Interviewer: The starting design is a 120-residue nanobody against a Thiothrix VapC family toxin, from a type II toxin-antitoxin system.

The target is: MQHILVDTGAWYAYMDKDDPDHERVAEVLEAHYPLLLTTDFIADEALTLLRYRAGRNAAVRFGELLYSGTLCRLEYITKADQQKAWALFLKYSDHCFSFTDCTSFIVTQRLQIGTAIAIDSDFRAYGLHCLPVNP

The nanobody is: QVQLQESGGGLVQAGGSLRLSCAASGSLLFIYDVGWYRQAPGKEREQVAGIKLFGGTNYADSVKGRFTISRDNDTVYLQMNSLKPEDTAVYYCAAAKRRAGTGGVVEDYWGQGTQVTVSS

Co-folded model of the target and the binder:
């Protein structure tokens, strides 16, 4: 059973009803349940972004969905993942990949994940199939 | 544990409207798939409406266009318009928590029910 990685931007779009990608992301999330997976590094980034841009209530709601185990599988970034992500971060010096992106790429490699639910272009630039297809 | 409480039932004339509410004690209802069910005397319980975790809704054919399920953070609503005597029943809300990974359901919770009576 192949999981699908959900990135920070997708979680944000889902949690903010006024986001222009909200409805399309919600449809994609429902269509791929129960195969959804995210990482603790993505969760940290998403909670922080929601807290600053959408308010405390949105961040708390996301945390409750995530930590209840209902929303998705939560994959923890290991020390080995971080070491490989750092090497990847150095290798792609001509890209604007965040360190969190690099940890996500390492997790997709480790778990043989080929598809991500993501809004920005970084996951496509790395070589993942990204949903929604037509933003 | 989670205990669901329905409210908003009562007696209404045919053609009228009611809005039912479902809230959970000690928990946030938005983390669940939630359904409204009804049972008339001598009949089997039937689902009339449901709302999924990610927002998708469904309705029984007998209530489509007349009933609307919705949700805010802590409460799930059933707006019932153009009520008919056939809608007379005890209405229950029920909540089911999805199991990540396998798609199973972890727990089901049911309310005590609220009576809706539609007079002709």
């Amino acid at each position: 059973m192949q999981h699908i990685l959900v990135d920070t931007g997708a979680w944000y779009a889902y949690m903010d009803k006024d986001d222009p990608d909200h409805e399309r992301v919600a449809e994609v999330l429902e269509a791929h349940y129960p195969l959804l997976l995210t990482t603790d590094f993505i969760a940290d980034e998403a909670l922080t972004l929601l807290r600053y841009r959408a308010g405390r209530n949105a961040a708390v709601r996301f945390g409750e969905l995530l930590y209840s185990g209902t929303l998705c599988r939560l994959e923890y970034i290991t020390k080995a993942d971080q070491q490989k992500a750092w090497a990847l971060f150095l290798k792609y010096s001509d890209h604007c990949f965040s360190f969190t992106d690099c940890t996500s790429f390492i997790v997709t490699q480790r778990l043989q994940i080929g598809t991500a639910i993501a809004i920005d272009s970084d996951f496509r630039a790395y070589g993942l199939h990204c949903l929604p297809v037509n933003p | 544990q989670v205990q669901l409480q329905e409210s908003g039932g009562g007696l209404v004339q045919a053609g009228g409207s009611l809005r039912l509410s479902c809230a959970a004690s000690g928990s946030l209802l938005f983390i669940y798939d939630v359904g409204w069910y009804r049972q008339a005397p001598g009949k089997e319980r039937e689902q009339v409406a449901g709302i999924k975790l990610f927002g998708g809704t469904n309705y029984a054919d007998s209530v489509k266009g007349r009933f609307t399920i919705s949700r805010d953070n802590d409460t799930v609503y059933l707006q019932m318009n153009s009520l008919k005597p056939e809608d007379t029943a005890v209405y229950y809300c029920a909540a089911a928590k999805r199991r990540a990974g396998t798609g199973g359901v972890v727990e089901d919770y049911w309310g005590q029910g609220t009576q809706v009576t539609v007079s002709s």

How does it sit?

Designer: Every structure and outcome here is computed, and none is measured. Numbering is sequential along each chain, with no antibody scheme. The binder's CDR1 loop lies against a target helix carrying Arg61, Glu64 and Leu65. CDR2 meets the target around Tyr14, Glu30 and Tyr33, and CDR3 follows the target loops containing Pro34 and Gly69.

Interviewer: Binder Arg98 forms a salt bridge with target Glu30 and rests against Tyr33. Is binding lower or higher after R98K?

Designer: Lower, in the prediction, with no reliable pose. Lysine keeps the charge, so arginine's reach or flat guanidinium group may matter.

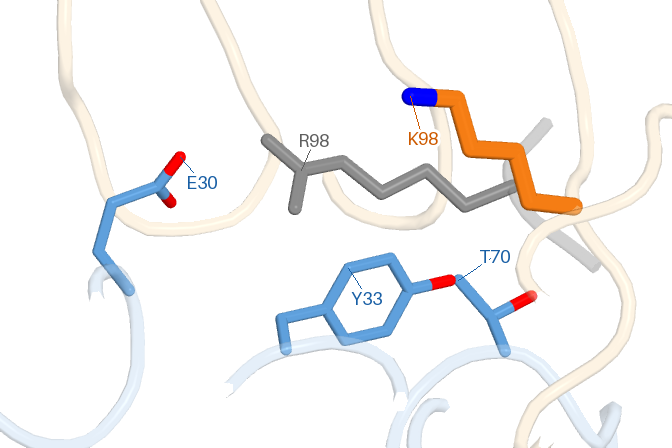
R98K is shown near target Glu30, Tyr33 and Thr70, with the old side chain gray, the new one orange and target residues blue. These views use one predicted model apiece and draw its polar contacts as dashes; the discussion ignores those that don't recur across predictions.

Interviewer: Would you expect R98H, at that same position, to loosen the hold?

Designer: Yes, the predicted hold loosens greatly, and the placement is uncertain. Histidine is shorter and mostly neutral, so it probably gives up both reach and charge.

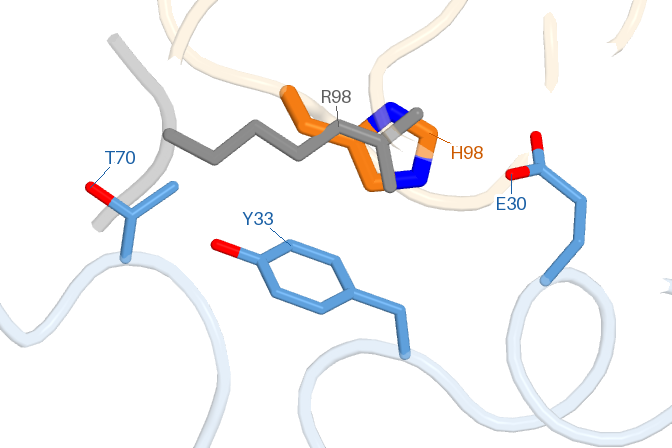
R98H is shown with target Glu30, Tyr33 and Thr70.

Interviewer: Binder Phe30 lies against target Arg61 and Leu65, and binder Arg99 hydrogen-bonds through its backbone to target Tyr33. Tell me what F30I+R99Y does to affinity.

Designer: It sharply lowers predicted affinity, leaving no dependable pose. Isoleucine may cover the helix less well than a ring, but either mutation could be responsible.

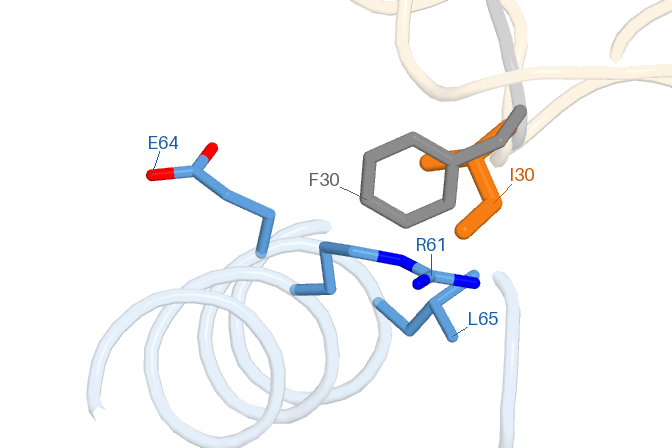
F30I is shown with target Arg61, Glu64 and Leu65.

Interviewer: Binder Leu53 touches target Thr70, and its backbone bonds to Tyr14. Binder Ala100 touches target Cys72 and pairs backbones with Gly69. If L53S+A100I were made, would binding suffer?

Designer: Yes, predicted binding would suffer badly. Without a trustworthy pose, I can only suggest that serine loses nonpolar contact or branched isoleucine crowds the backbone pairing.

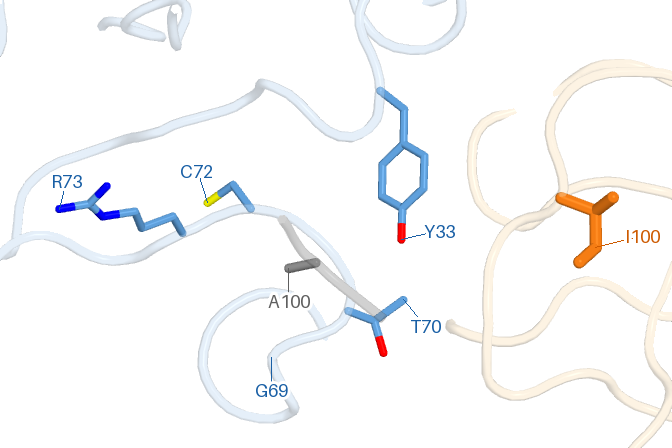
A100I is overlaid on the baseline pose near target Gly69, Thr70 and Cys72.

Interviewer: Binder Phe54 nestles among target Tyr14, Leu29, Glu30, Tyr33, Leu36 and Leu71, while binder Thr102 grazes target Pro34. Does F54A+T102P improve binding, or is it a liability?

Designer: It's a major predicted liability, and no clear pose emerges. Alanine would leave that largely hydrophobic pocket unfilled, though proline could also distort CDR3.

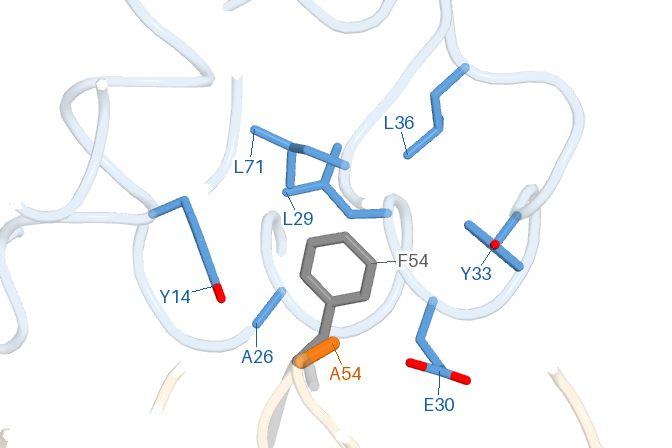
F54A is overlaid on the baseline pose among target Tyr14, Leu29, Tyr33, Leu36 and Leu71.

Interviewer: Back to the binder residues touching target Thr70 and Cys72: is binding lower or higher after L53S+A100E?

Designer: Much lower, as modelled, with the pose unresolved. Glutamate may fit poorly where the backbones meet, but both Ala100 variants include L53S, which could account for both results.

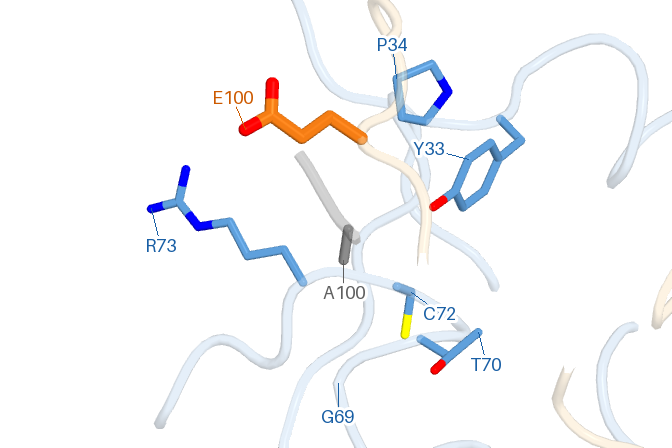
A100E is overlaid on the baseline pose near target Gly69, Cys72 and Arg73.

Interviewer: Binder Leu28 touches target Glu64, and binder Phe54 occupies the pocket. Would L28H+F54K loosen the hold?

Designer: Yes, the computed hold is far looser, with no convincing placement. Burying lysine's charge among nonpolar residues is a plausible cost, although L28H may contribute.

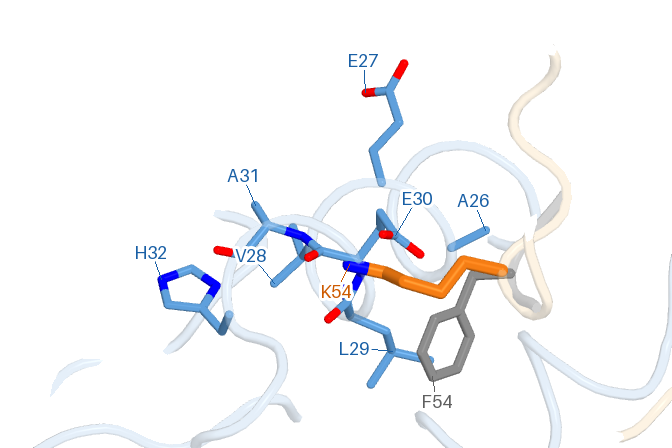
F54K is overlaid on the baseline pose near target Ala26, Leu29 and Glu30.

Interviewer: Binder Lys97 touches target Ser68 and bonds to its backbone, while binder Arg98 meets target Glu30 and Tyr33. What does K97H+R98H do to affinity?

Designer: It lowers expected affinity greatly, and the pose is uncertain. R98H alone already costs a lot, so this says little about position 97.

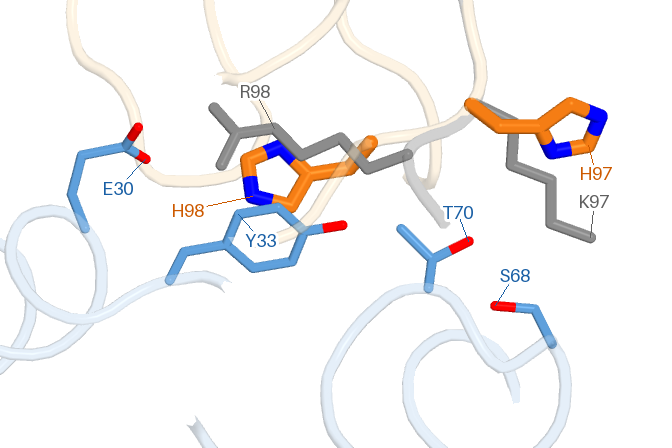
K97H+R98H is overlaid on the baseline pose with target Glu30, Tyr33, Ser68 and Thr70.

Interviewer: Binder Gly56, in CDR2, makes no consistent target contact. Would binding suffer with G56R?

Designer: No, predicted binding would improve greatly. Arg56 forms a salt bridge with target Glu27 and lies against Glu30, so a long, positive side chain appears to suit this acidic helix face. This variant becomes the baseline.

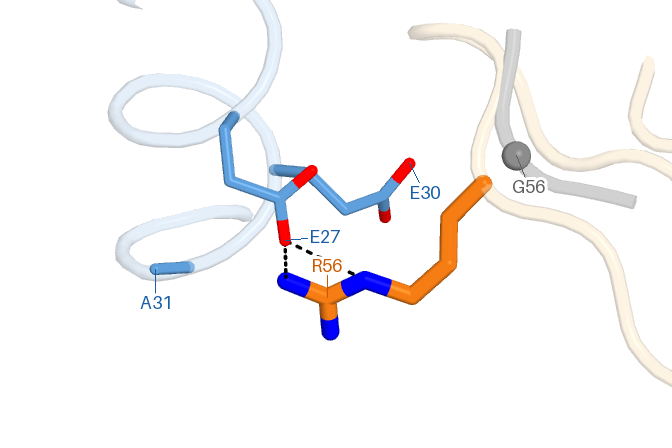
G56R is shown with target Glu27, Glu30 and Ala31.

Interviewer: Binder Gly103, in CDR3, only brushes target Tyr33 and Pro34. Is G103W an improvement or a liability?

Designer: A liability, by the prediction. Trp103 rests on target Pro34, but neighbouring contacts shift. Binder Lys97 and Arg98 lose contacts with target Thr70, while Arg98 regains a bridge to target Glu30 that the new baseline lacks, and binder Ala100 bonds to target Tyr33. Accommodating the ring may cost more than it returns.

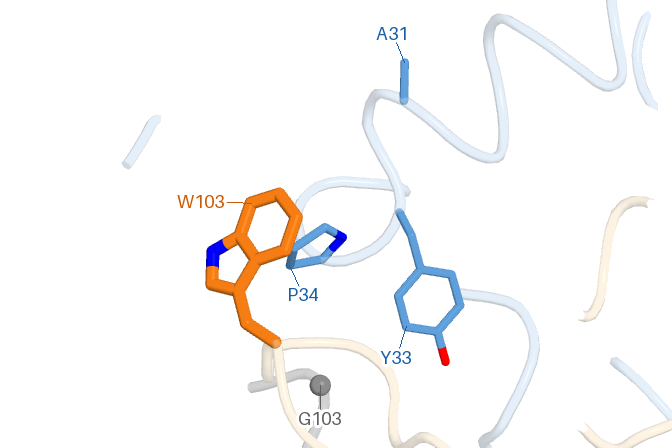
G103W is shown with target Ala31, Tyr33 and Pro34.

Interviewer: Binder Ile31 touches target Leu65, and binder Arg56 bridges to target Glu27. Is binding lower or higher after I31L+R56G?

Designer: It's predicted to be far lower. Leu31 reaches both Glu64 and Leu65 on the target, but Gly56 loses the acidic helix and binder Lys97 leaves target Ser68. Undoing the earlier arginine gain is the likeliest cause.

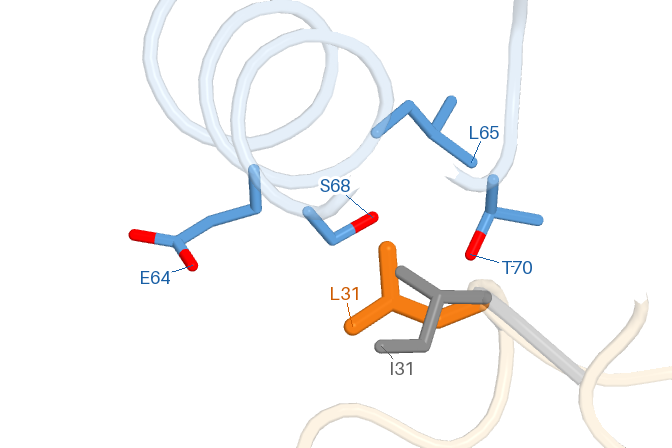
I31L is shown with target Glu64, Leu65, Ser68 and Thr70.

Interviewer: Binder Lys52 lies against target Glu30, beside the pocket holding binder Phe54. Would you expect K52D+F54L to loosen the hold?

Designer: Yes, the modelled hold loosens greatly, without a reliable pose. Aspartate might repel Glu30, and leucine might underfill the pocket, but I can't separate the two.

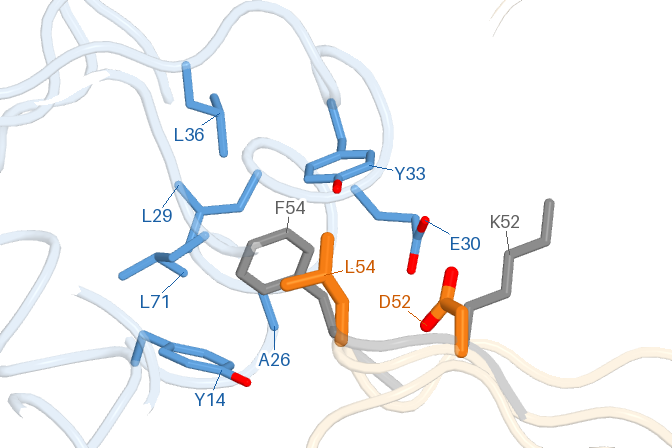
K52D+F54L is overlaid on the baseline pose near target Tyr14, Leu29, Glu30 and Tyr33.

Interviewer: Binder Gly101 shares a backbone hydrogen bond with target Pro34. Tell me what G101R does to affinity.

Designer: It lowers computed affinity sharply. That bond disappears, and Arg101 presses against target Arg73. Repulsion between the positive charges probably adds to the loss.

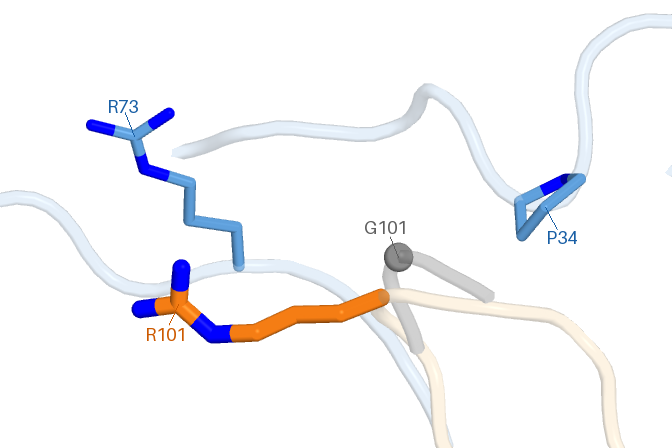
G101R is shown with target Pro34 and Arg73.

Interviewer: Binder Arg56 contacts target Glu27 and Glu30. If R56E were made, would binding suffer?

Designer: Yes, severely, according to the prediction. Glu56 still touches Glu30, now acid against acid, and the Glu27 bridge is gone. Binder Phe30 also loses a contact with target Glu64. Together with the glycine comparison, this suggests positive charge matters here.

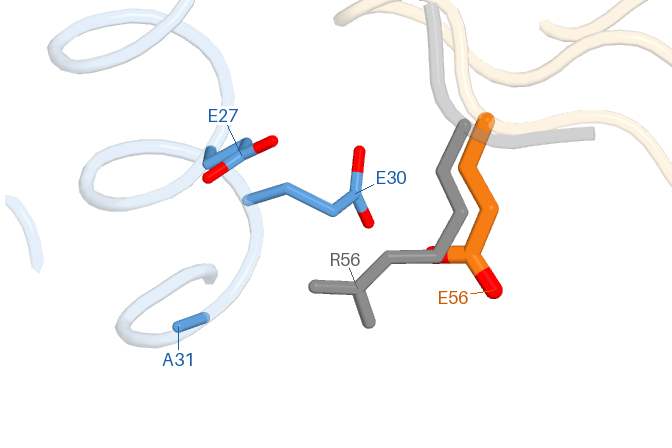
R56E is shown with target Glu27, Glu30 and Ala31.

Interviewer: In this baseline, binder Arg98 rests on target Tyr33 and bonds through its backbone to Thr70. Binder Gly103 skims target Tyr33 and Pro34. Does R98K+G103K help or hurt?

Designer: It hurts predicted binding greatly. Lys98 keeps the backbone bond but loses Tyr33, and Lys103 finds no steady partner. Binder Phe30 and Lys97 also lose target Glu64 and Ser68, respectively. As with R98K alone, lysine may be a poor substitute for a flat group against tyrosine.

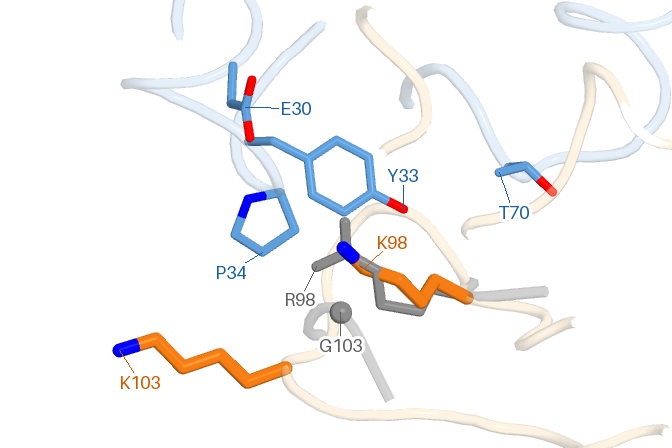
R98K+G103K is shown with target Glu30, Tyr33, Pro34 and Thr70.

Interviewer: Binder Ile31 touches target Leu65, and binder Lys52 touches target Glu30. Is binding lower or higher after I31L+K52R?

Designer: Higher, as predicted, and both mutations join the baseline. Leu31 adds contact with target Glu64, and Arg52 makes a salt bridge with Glu30, perhaps through its longer reach. These gains apparently outweigh binder Leu53 leaving target Thr70 and binder Lys97 leaving target Ser68. Neither mutation can take sole credit.

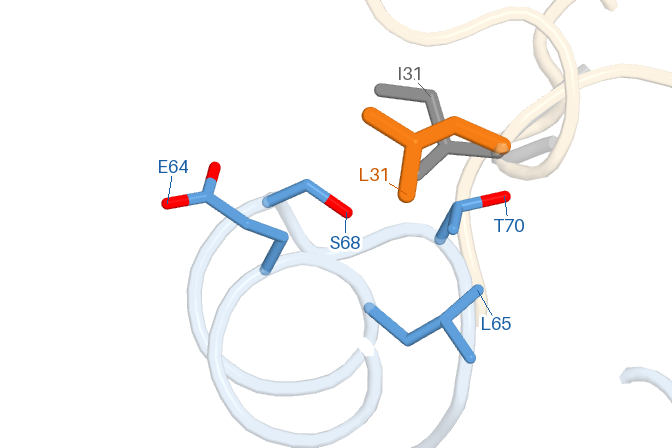
I31L is shown beside target Glu64, Leu65, Ser68 and Thr70.

Interviewer: Binder Leu28 rests on target Glu64, and binder Lys97 now just lies against target Thr70. Would L28K+K97M loosen the hold?

Designer: No, the predicted hold tightens, and both carry forward. Lys28 only grazes Glu64, Met97 keeps the Thr70 contact, and binder Leu53 returns to that threonine. Methionine may suit a site where lysine's charge has lost its partner, or Lys28 may favor the acidic surroundings. The contacts don't settle it.

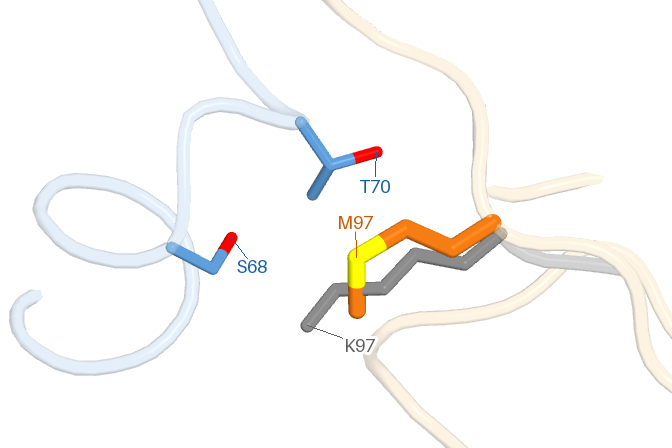
K97M is shown with target Ser68 and Thr70.

Interviewer: Binder Arg52 bridges to target Glu30, while binder Arg98 contacts target Tyr33 and Thr70. What does R52I+R98P do to affinity?

Designer: It lowers predicted affinity greatly. Ile52 touches Glu30 without a salt bridge, though binder Arg56 picks one up there. Pro98 touches Tyr33 and Thr70 but loses the backbone bond, and proline has no amide hydrogen to donate. Binder Ala100 loses target Gly69 and Cys72, and binder Leu31 loses target Glu64. Both lost charge and a disturbed CDR3 could contribute.

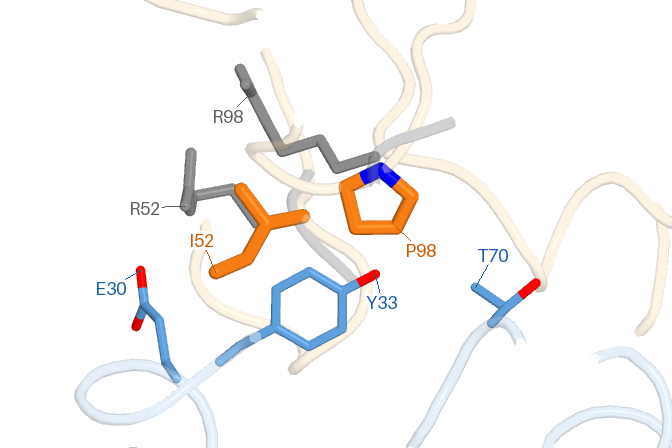
R52I+R98P is shown with target Glu30, Tyr33 and Thr70, with the previous binder overlaid on the new pose.

Interviewer: Which design comes out best overall?

Designer: The one carrying L28K+I31L+K52R+G56R+K97M: QVQLQESGGGLVQAGGSLRLSCAASGSKLFLYDVGWYRQAPGKEREQVAGIRLFGRTNYADSVKGRFTISRDNDTVYLQMNSLKPEDTAVYYCAAAMRRAGTGGVVEDYWGQGTQVTVSS

It is predicted to bind far better than the start, with a confidently modelled interface. In that model, binder Arg56 touches target Glu30 without the Glu27 bridge, so that particular pairing is uncertain. Binder Arg99 bonds to the backbone of target Ser68, and the binder's framework Asn73 bonds to target Arg61.

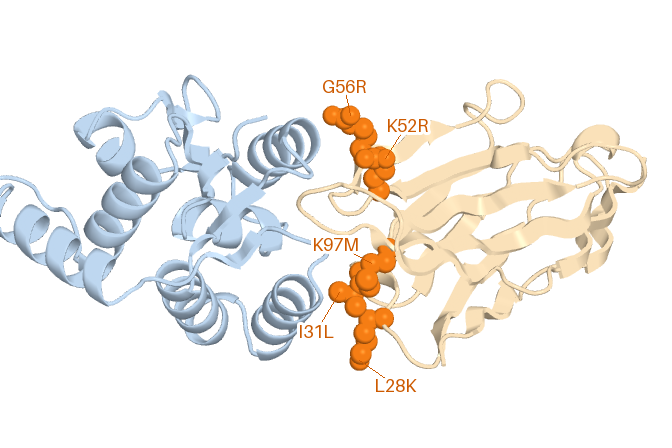
The final complex is shown with the target pale blue, the binder pale orange and side chains that differ from the start as orange spheres.

Interviewer: So what does this target want from a binder?

Designer: The predictions favor positive charge facing target Glu27 and Glu30, most clearly arginine at binder position 56 and probably at 52. They favor keeping binder Arg98 against target Tyr33, and small residues at binder positions 100 and 101, where the backbones pair. With evidence only from paired mutations, they also favor the binder's aromatic Phe54 in the pocket, its Phe30 and Leu31 over target Leu65, and its nonpolar Leu53 and Met97 beside target Thr70.

On the binder, they argue against acids facing target Glu30, arginine at 101 beside target Arg73, bulk at 103, a smaller or charged residue at 54, and replacing Arg98, even with lysine.